Minibinder design against an Arthrobacter TY-Chap N-terminal domain

The surface that the binder covered on this Arthrobacter TY-Chap N-terminal domain-containing protein ran from a leucine-rich helix, across a tryptophan-bearing segment, to a sheet and its neighboring loops. The binder was a 69-residue minibinder with three helices. All structures were computed, and each effect on binding reflects a calculated interface score rather than a measurement.

Target sequence: MAPEGVEDPIDVVVEDTLIRLLNLLGMPMPTWLAPEGPFVETALAAQEPGRDWAEIAREIAGSLEEMTSLEYLLVIYDIGLSEYSVYGQFAINEGNFQCEVVSEQFVPADVWPINDGCLRHSGWSAPENGNPNWSMRQDKPEQAADSVLTAMRSGLGCTDPQLISLTVGRF

Starting binder: PPFFSFPLKKFIDEIIEKLKEASEETLEEMKKIIKESKPYLDIETKDPRLYYMKRIIKAILKFIEEKLQ

Folding the sequences together gives this model.
């Protein structure tokens, strides 16, 4: 039961609409999209004083080596705002790592500017229809970790490694 | 929850394949259902999950309108 007034009707109508459409097609709601779908997030590393970027890169690469296709790794940069997340993330898709960093579609430029030119120059695919985040595919854990951290540092302006936290979630 | 681009694109592609096999009667019913919710689909949101669902519904409507022309 949602306690808030204005947004509750929108959420309910949109969800009911999608459920009705999928039922007509004989398709289930995907677990990653279900209103109360199962997922578990476990903090791998809390923010720690003295941790540097090299240590974070090693922790990410180590986590990716153990990650299954049912899991994702989320790298969050704490910007002090509860309604927005600045993040990079990883999942296994078609045998290698799908890497993403958040885009202006989810974090407005007047809240947290993103350097599009930097990301394009670094080889990231820009947000587009069907792909609302910046994306890149990588084969190896170390390359994936370095690519996302470089994008977060240079493209998203994440300058303080002490504000990074790592979370594993499940689809 | 985090938002991943690849699940959305992959799921929309699967839906499109199902829509290609659907009867015109089914497509008309889906179009009616979507039209009933249309005002809610136009309301802006930054909620990633709601954004996801609205993108899927709009992709369905676009396909149906093009096929039923």
């Amino acid at each position: 039961m949602a306690p808030e007034g204005v947004e509750d009707p929108i959420d309910v109508v949109v969800e009911d609409t999608l459920i009705r459409l999928l039922n007509l097609l004989g398709m289930p709601m995907p677990t990653w999209l279900a209103p109360e779908g199962p997922f578990v997030e476990t903090a791998l590393a809390a923010q720690e004083p003295g941790r540097d970027w090299a240590e974070i890169a090693r922790e990410i690469a180590g986590s990716l080596e153990e990650m299954t296709s049912l899991e994702y790794l989320l790298v969050i940069y704490d910007i002090g705002l509860s309604e927005y997340s600045v993040y990079g993330q990883f999942a296994i898709n078609e045998g290698n790592f799908q890497c993403e960093v958040v885009s202006e579609q989810f974090v407005p430029a007047d809240v947290w500017p993103i350097n599009d030119g930097c990301l394009r120059h670094s080889g990231w695919s820009a947000p587009e229809n069907g792909n609302p985040n910046w994306s890149m595919r990588q084969d190896k854990p170390e390359q994936a970790a370095d690519s996302v951290l470089t994008a977060m540092r240079s493209g998203l302006g994440c300058t303080d490694p002490q504000l990074i936290s790592l979370t594993v979630g499940r689809f | 929850p985090p938002f991943f681009s690849f699940p959305l694109k992959k799921f929309i592609d699967e839906i499109i394949e199902k829509l290609k096999e659907a009867s015109e009667e089914t497509l008309e019913e889906m179009k009616k259902i979507i039209k009933e919710s249309k005002p809610y689909l136009d309301i802006e949101t930054k909620d990633p999950r709601l954004y996801y669902m609205k993108r899927i519904i709009k992709a369905i409507l676009k396909f149906i309108e093009e096929k039923l022309q």

Each mutant was compared with the parent, meaning the best design up to that point. Mutations always refer to the binder.

Mutant 1. F4W, F6N and L8V together scored about level with the parent. In the binder's N-terminal loop, F4 had lain against target Y72, Q89, A91 and F171; tryptophan gave up F171 but added F90, Q98 and E100. In helix 1, N6 only grazed the target where F6 had packed on A91, N93 and Q98, and position 8 switched from target G130 to W32. Gains and losses may have cancelled, and none of the mutations was kept.

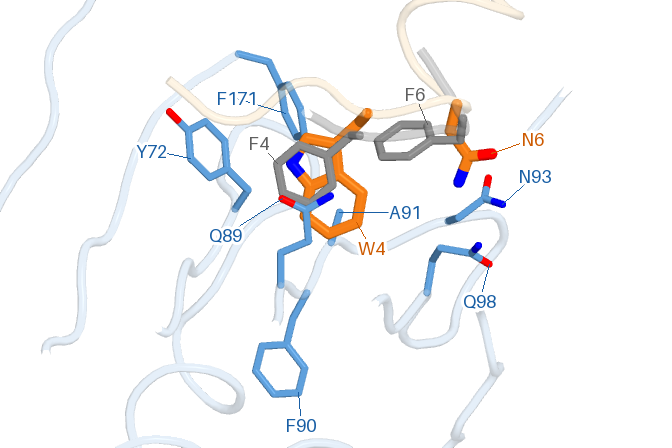
F4W and F6N near target Y72, Q89, A91, N93 and F171, with old side chains gray, new ones orange and target residues blue. The close-ups each come from a single predicted structure, whose polar contacts are dashed; the text goes by what most predictions agree on, which may be fewer bonds.

Mutant 2. K54R, in helix 3, made no real difference to the score. Both residues rested on target V14, a contact that either long, positively charged side chain could plausibly supply through its aliphatic stem.

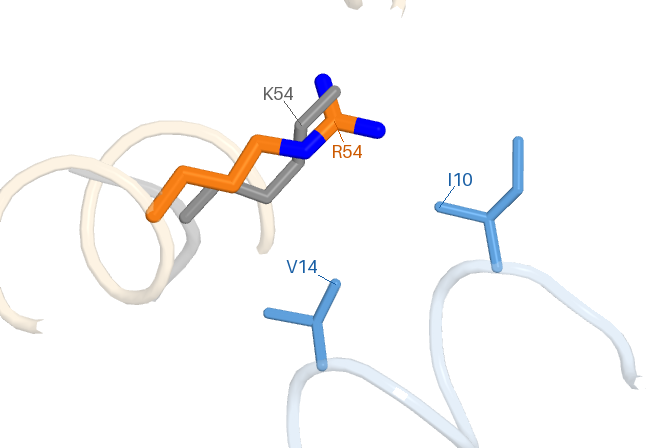
K54R beside target I10 and V14.

Mutant 3. I15L, in helix 1, was also on a par with the parent. Isoleucine had packed against target L22 and M27, whereas leucine only brushed these and L25. Close packing here appeared to matter little.

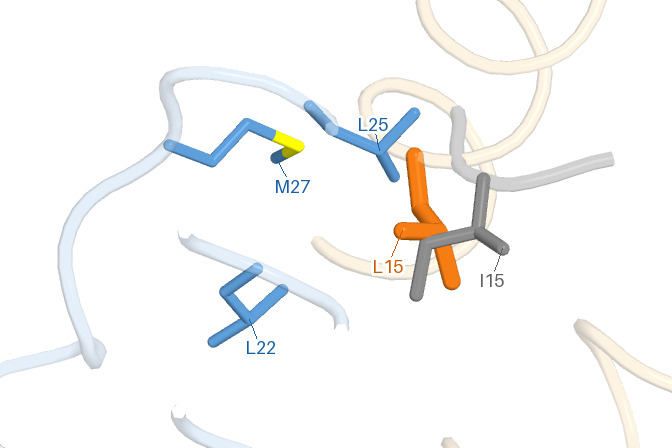
I15L with target L22, L25 and M27.

Mutant 4. F11E left the score essentially unchanged. The helix 1 phenylalanine had covered target L22, M27, P30 and W32, and glutamate retained only the last two. A charge on this nonpolar patch might be expected to carry a cost, and the contacts did not explain its absence.

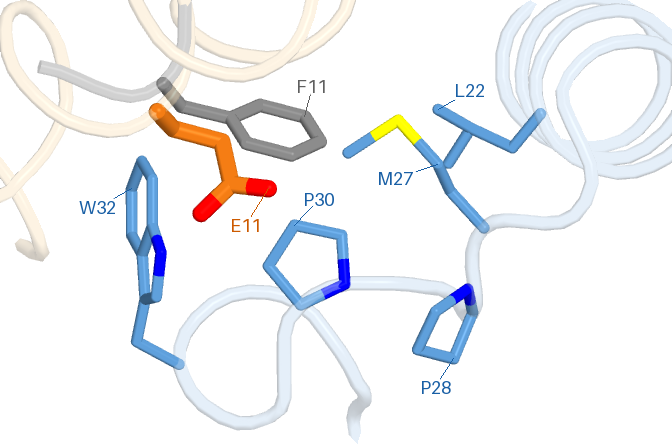
F11E with target L22, M27, P30 and W32.

Mutant 5. P7L was far superior by the score and became the parent. Proline, early in helix 1, had touched only target W32, while leucine reached both W32 and F171. Binder F3 also gained contact with target W32 and L33, and binder F4 with target E100. The longer nonpolar side chain probably filled space between the two aromatic rings and helped seat the adjacent loop.

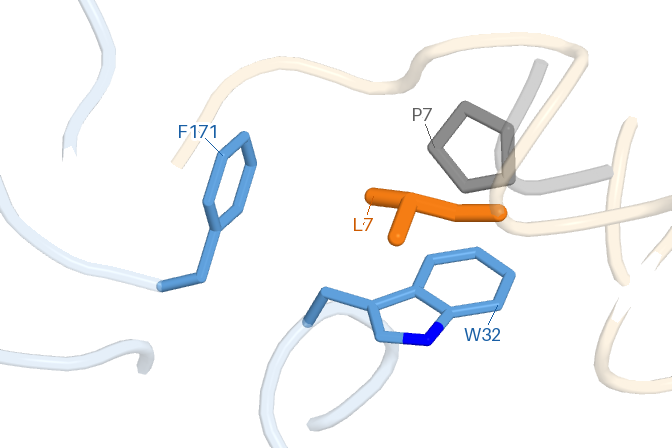
P7L with target W32 and F171.

Mutant 6. I33V, in helix 2, scored much like the new parent. Valine preserved the packing on target R20 and L21, suggesting that isoleucine's extra carbon was dispensable.

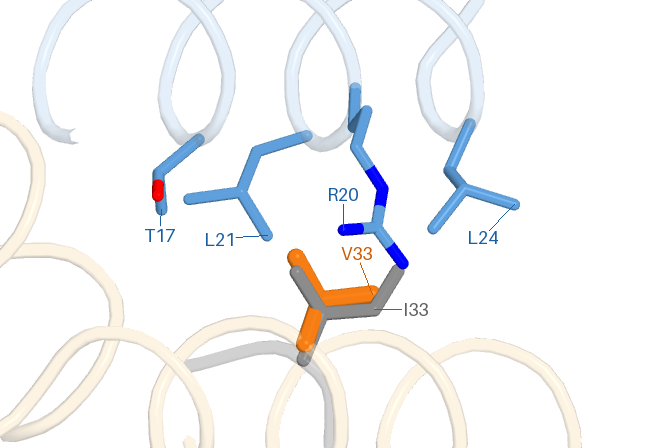
I33V near target T17, R20, L21 and L24.

Mutant 7. By the score, F4Y was far inferior. Phenylalanine had contacted target Y72, Q89, F90, A91, E100 and F171. Tyrosine kept only Y72 and Q89 and met F39 instead, while binder P2 shifted and binder F3 lost target W32 and L33. Since the larger tryptophan had been tolerated, albeit alongside other mutations, the likely problem was accommodating the hydroxyl rather than bulk alone.

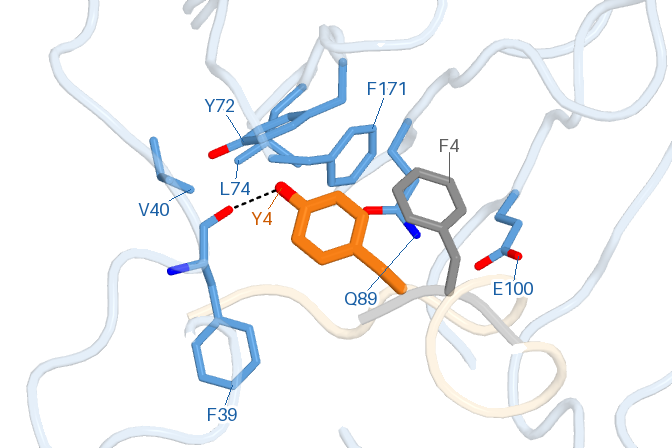
F4Y with target F39, Y72, Q89, E100 and F171.

Mutant 8. K46Y proved superior by the score and was carried forward. In the loop before helix 3, lysine had packed on target Y84, F106 and P108 and formed a hydrogen bond with the E104 backbone. Tyrosine gave up that bond, kept the packing and added target V107. A broad ring seemed to suit this aromatic and nonpolar patch better than a flexible, charged chain.

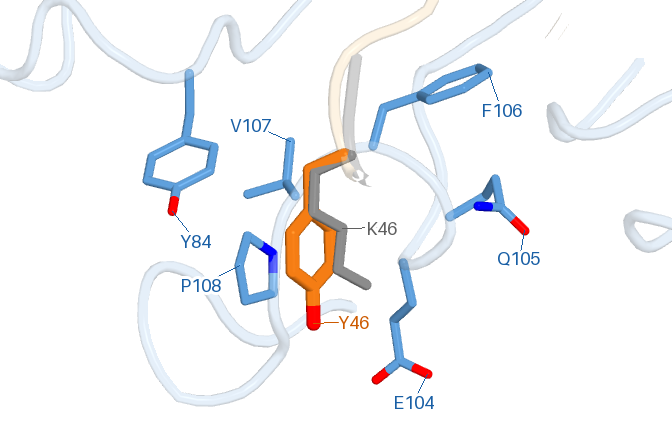
K46Y with target Y84, E104, F106, V107 and P108.

Mutant 9. The combination of P2A, L8V and I34S was superior by the score, and all three passed into the parent. Alanine maintained the N-terminal loop's contact with target Y72, and valine packed on target W32, which L8 had only skimmed. In helix 2, serine relinquished most of isoleucine's contact with target L21. Elsewhere, binder I57 gained target V14, binder F3 and Y52 lost target W32, and the salt bridge from binder E36 to target R20 disappeared. No single mutation could be credited; L8V had also been part of the neutral first mutant.

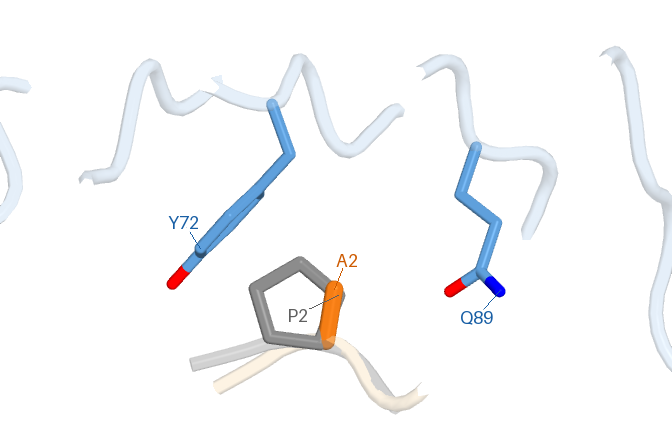
P2A beside target Y72 and Q89.

Mutant 10. Y46L roughly tied with the parent. Leucine held on to target F106, V107 and P108 but lost Y84 and Q105. Together with the earlier gain over lysine, this suggested that the position benefited from hydrophobic packing without requiring a ring. Tyrosine was retained.

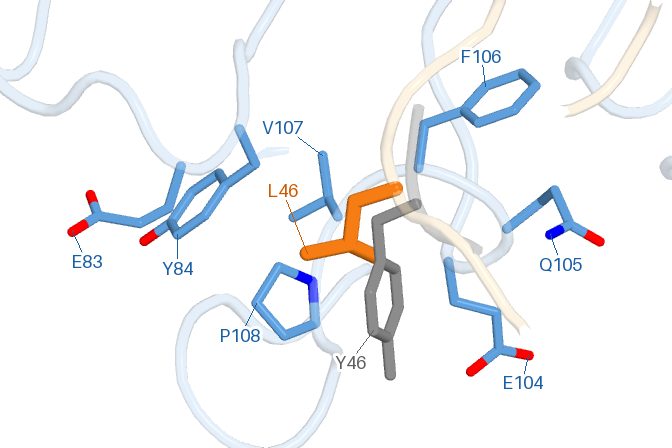
Y46L with target Y84, Q105, F106, V107 and P108.

Mutant 11. M30A, in helix 2, had little effect on the score. Methionine had spanned target L21, L24 and L25, whereas alanine made only faint contact with the first two. New packing of binder T26 on target L24 and binder I33 on target T17 may have compensated.

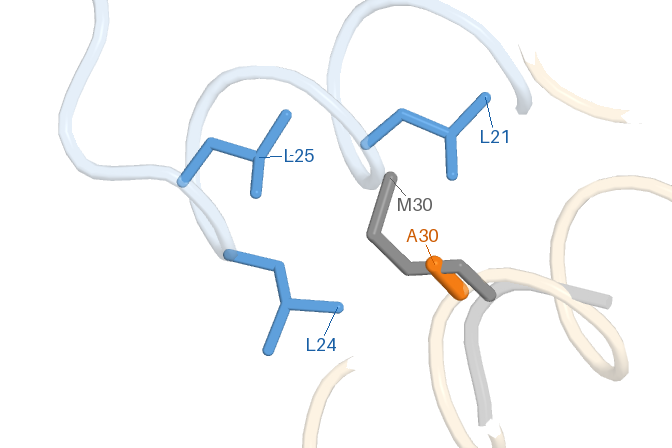
M30A facing target L21, L24 and L25.

Mutant 12. F4I came out far inferior by the score. Isoleucine still touched target Y72, Q89, A91 and F171 but lost F90, Q98 and E100, and binder A2 moved from target Y72 to Y87. Hydrophobicity alone was apparently insufficient, perhaps because a short, branched side chain could not cover the sheet as a flat ring did.

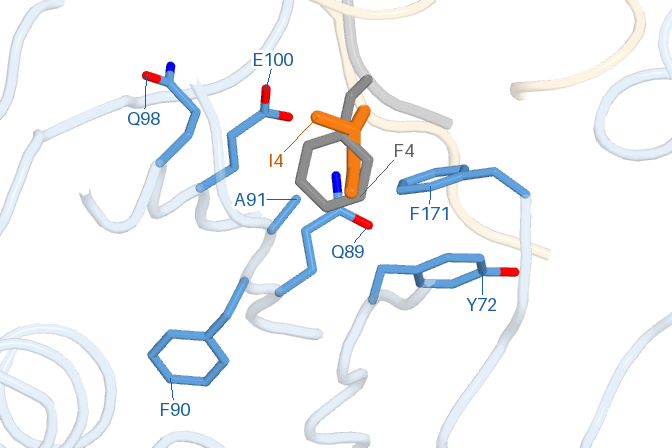
F4I with target Y72, Q89, F90, A91, Q98, E100 and F171.

Mutant 13. F4M was inferior by the score, though less severely. Methionine made no persistent target contact, in place of phenylalanine's broad packing from target Y72 to F171. Its flexibility may have left it poorly anchored. The contacts did not explain why it nevertheless lost less than isoleucine or tyrosine.

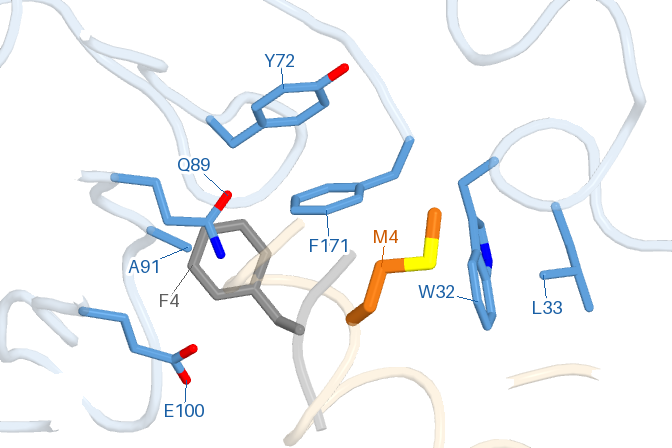
F4M near target Y72, Q89, A91, E100 and F171.

Mutant 14. With E36Q, in helix 2, the score stayed about where it was. Glutamate and glutamine both made only marginal contact with target R20. The parent already lacked the salt bridge, so removing the charge presumably sacrificed little.

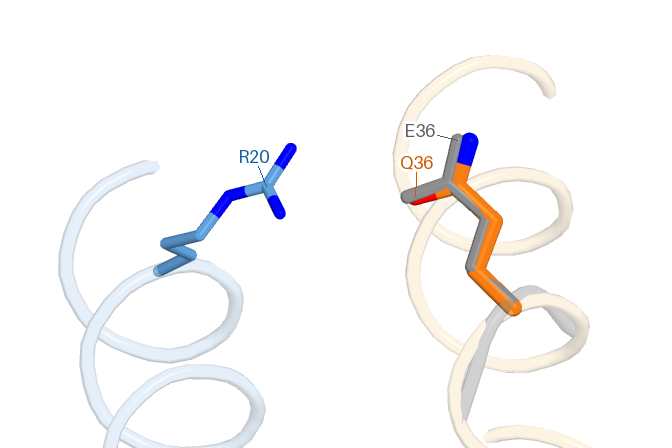
E36Q beside target R20.

Mutant 15. R55Q, in helix 3, was comparable to the parent. Arginine had packed on target G130 and donated a hydrogen bond to its backbone, while the shorter glutamine scarcely reached it. That bond appeared dispensable, although new contacts at the binder's N-terminus, including a backbone hydrogen bond from A2 to target Q89, could have offset its loss.

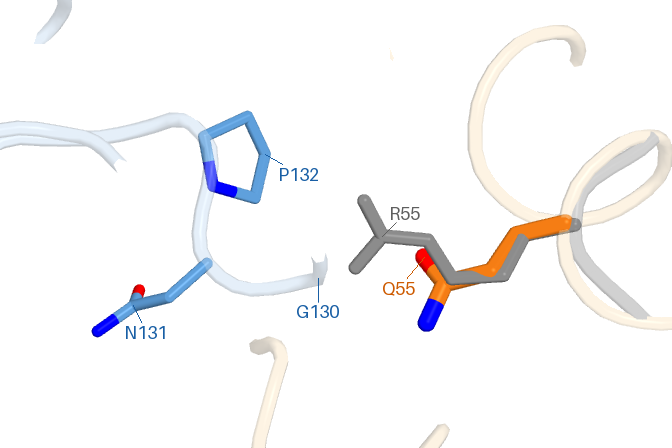
R55Q near target G130, N131 and P132.

Mutant 16. P1H was neither superior nor inferior by the score. The terminal proline had lightly touched target E41 and Y72, and histidine settled against target G37 and P38 instead. Additional packing at the chain's tip brought no predicted benefit.

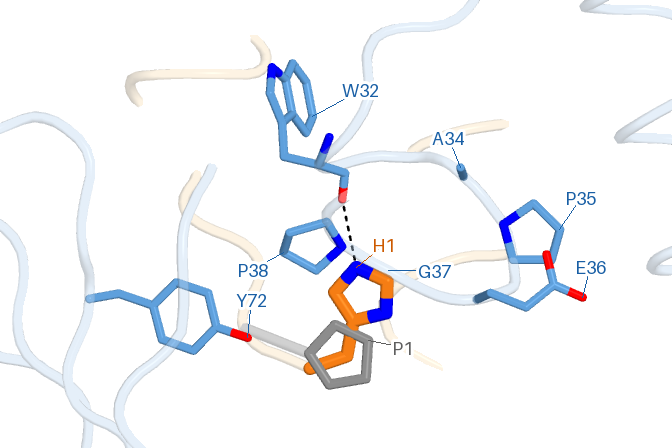
P1H with target G37, P38 and Y72.

Mutant 17. E14Q, Y40F and R55D jointly scored about the same as the parent and were not adopted. Position 14, in helix 1, remained at the fringe of target M27. In helix 2, phenylalanine kept tyrosine's contacts with target I10 and V13 but lost V6 and D8. Aspartate at 55 lost the hydrogen bond to target G130, as glutamine had. Meanwhile, binder S5 gained hydrogen bonds to target E100 and N131, and binder E36 regained its salt bridge with target R20, so opposing effects may have balanced.

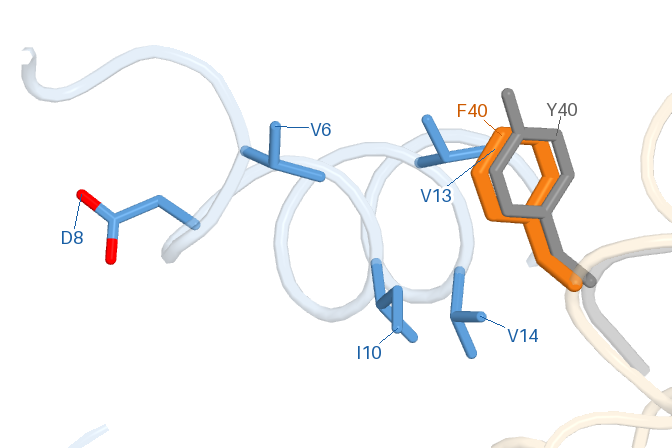
Y40F with target V6, D8, I10 and V13.

The best design overall was mutant 9, carrying P2A, P7L, L8V, I34S and K46Y. It was far superior to the starting binder by the score, and its interface was predicted with confidence.

Final binder: PAFFSFLVKKFIDEIIEKLKEASEETLEEMKKISKESKPYLDIETYDPRLYYMKRIIKAILKFIEEKLQ

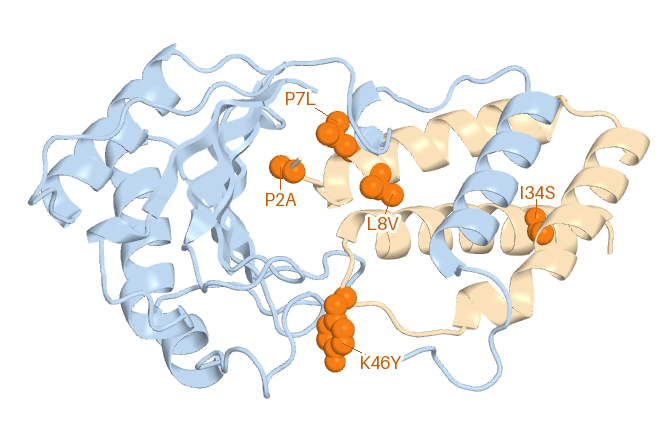
The final complex, with the target pale blue, the binder pale orange and side chains that differ from the start shown as orange spheres.

The predictions favored three features above all: phenylalanine at binder position 4, lying across the target's sheet and F171; leucine at 7, bridging target W32 and F171; and a hydrophobic side chain, tyrosine or leucine, at 46 against target F106, V107 and P108. Binder M53, I56, I57 and I60 provided nonpolar cover for the target helix from V14 to L21, and binder R49 paired with target E15, but their importance went untested. Binder positions 1, 11, 15, 30, 33, 36, 54 and 55 tolerated the substitutions tried. The choices predicted to be worth avoiding were tyrosine, isoleucine or methionine at 4, and a return to proline at 7 or lysine at 46.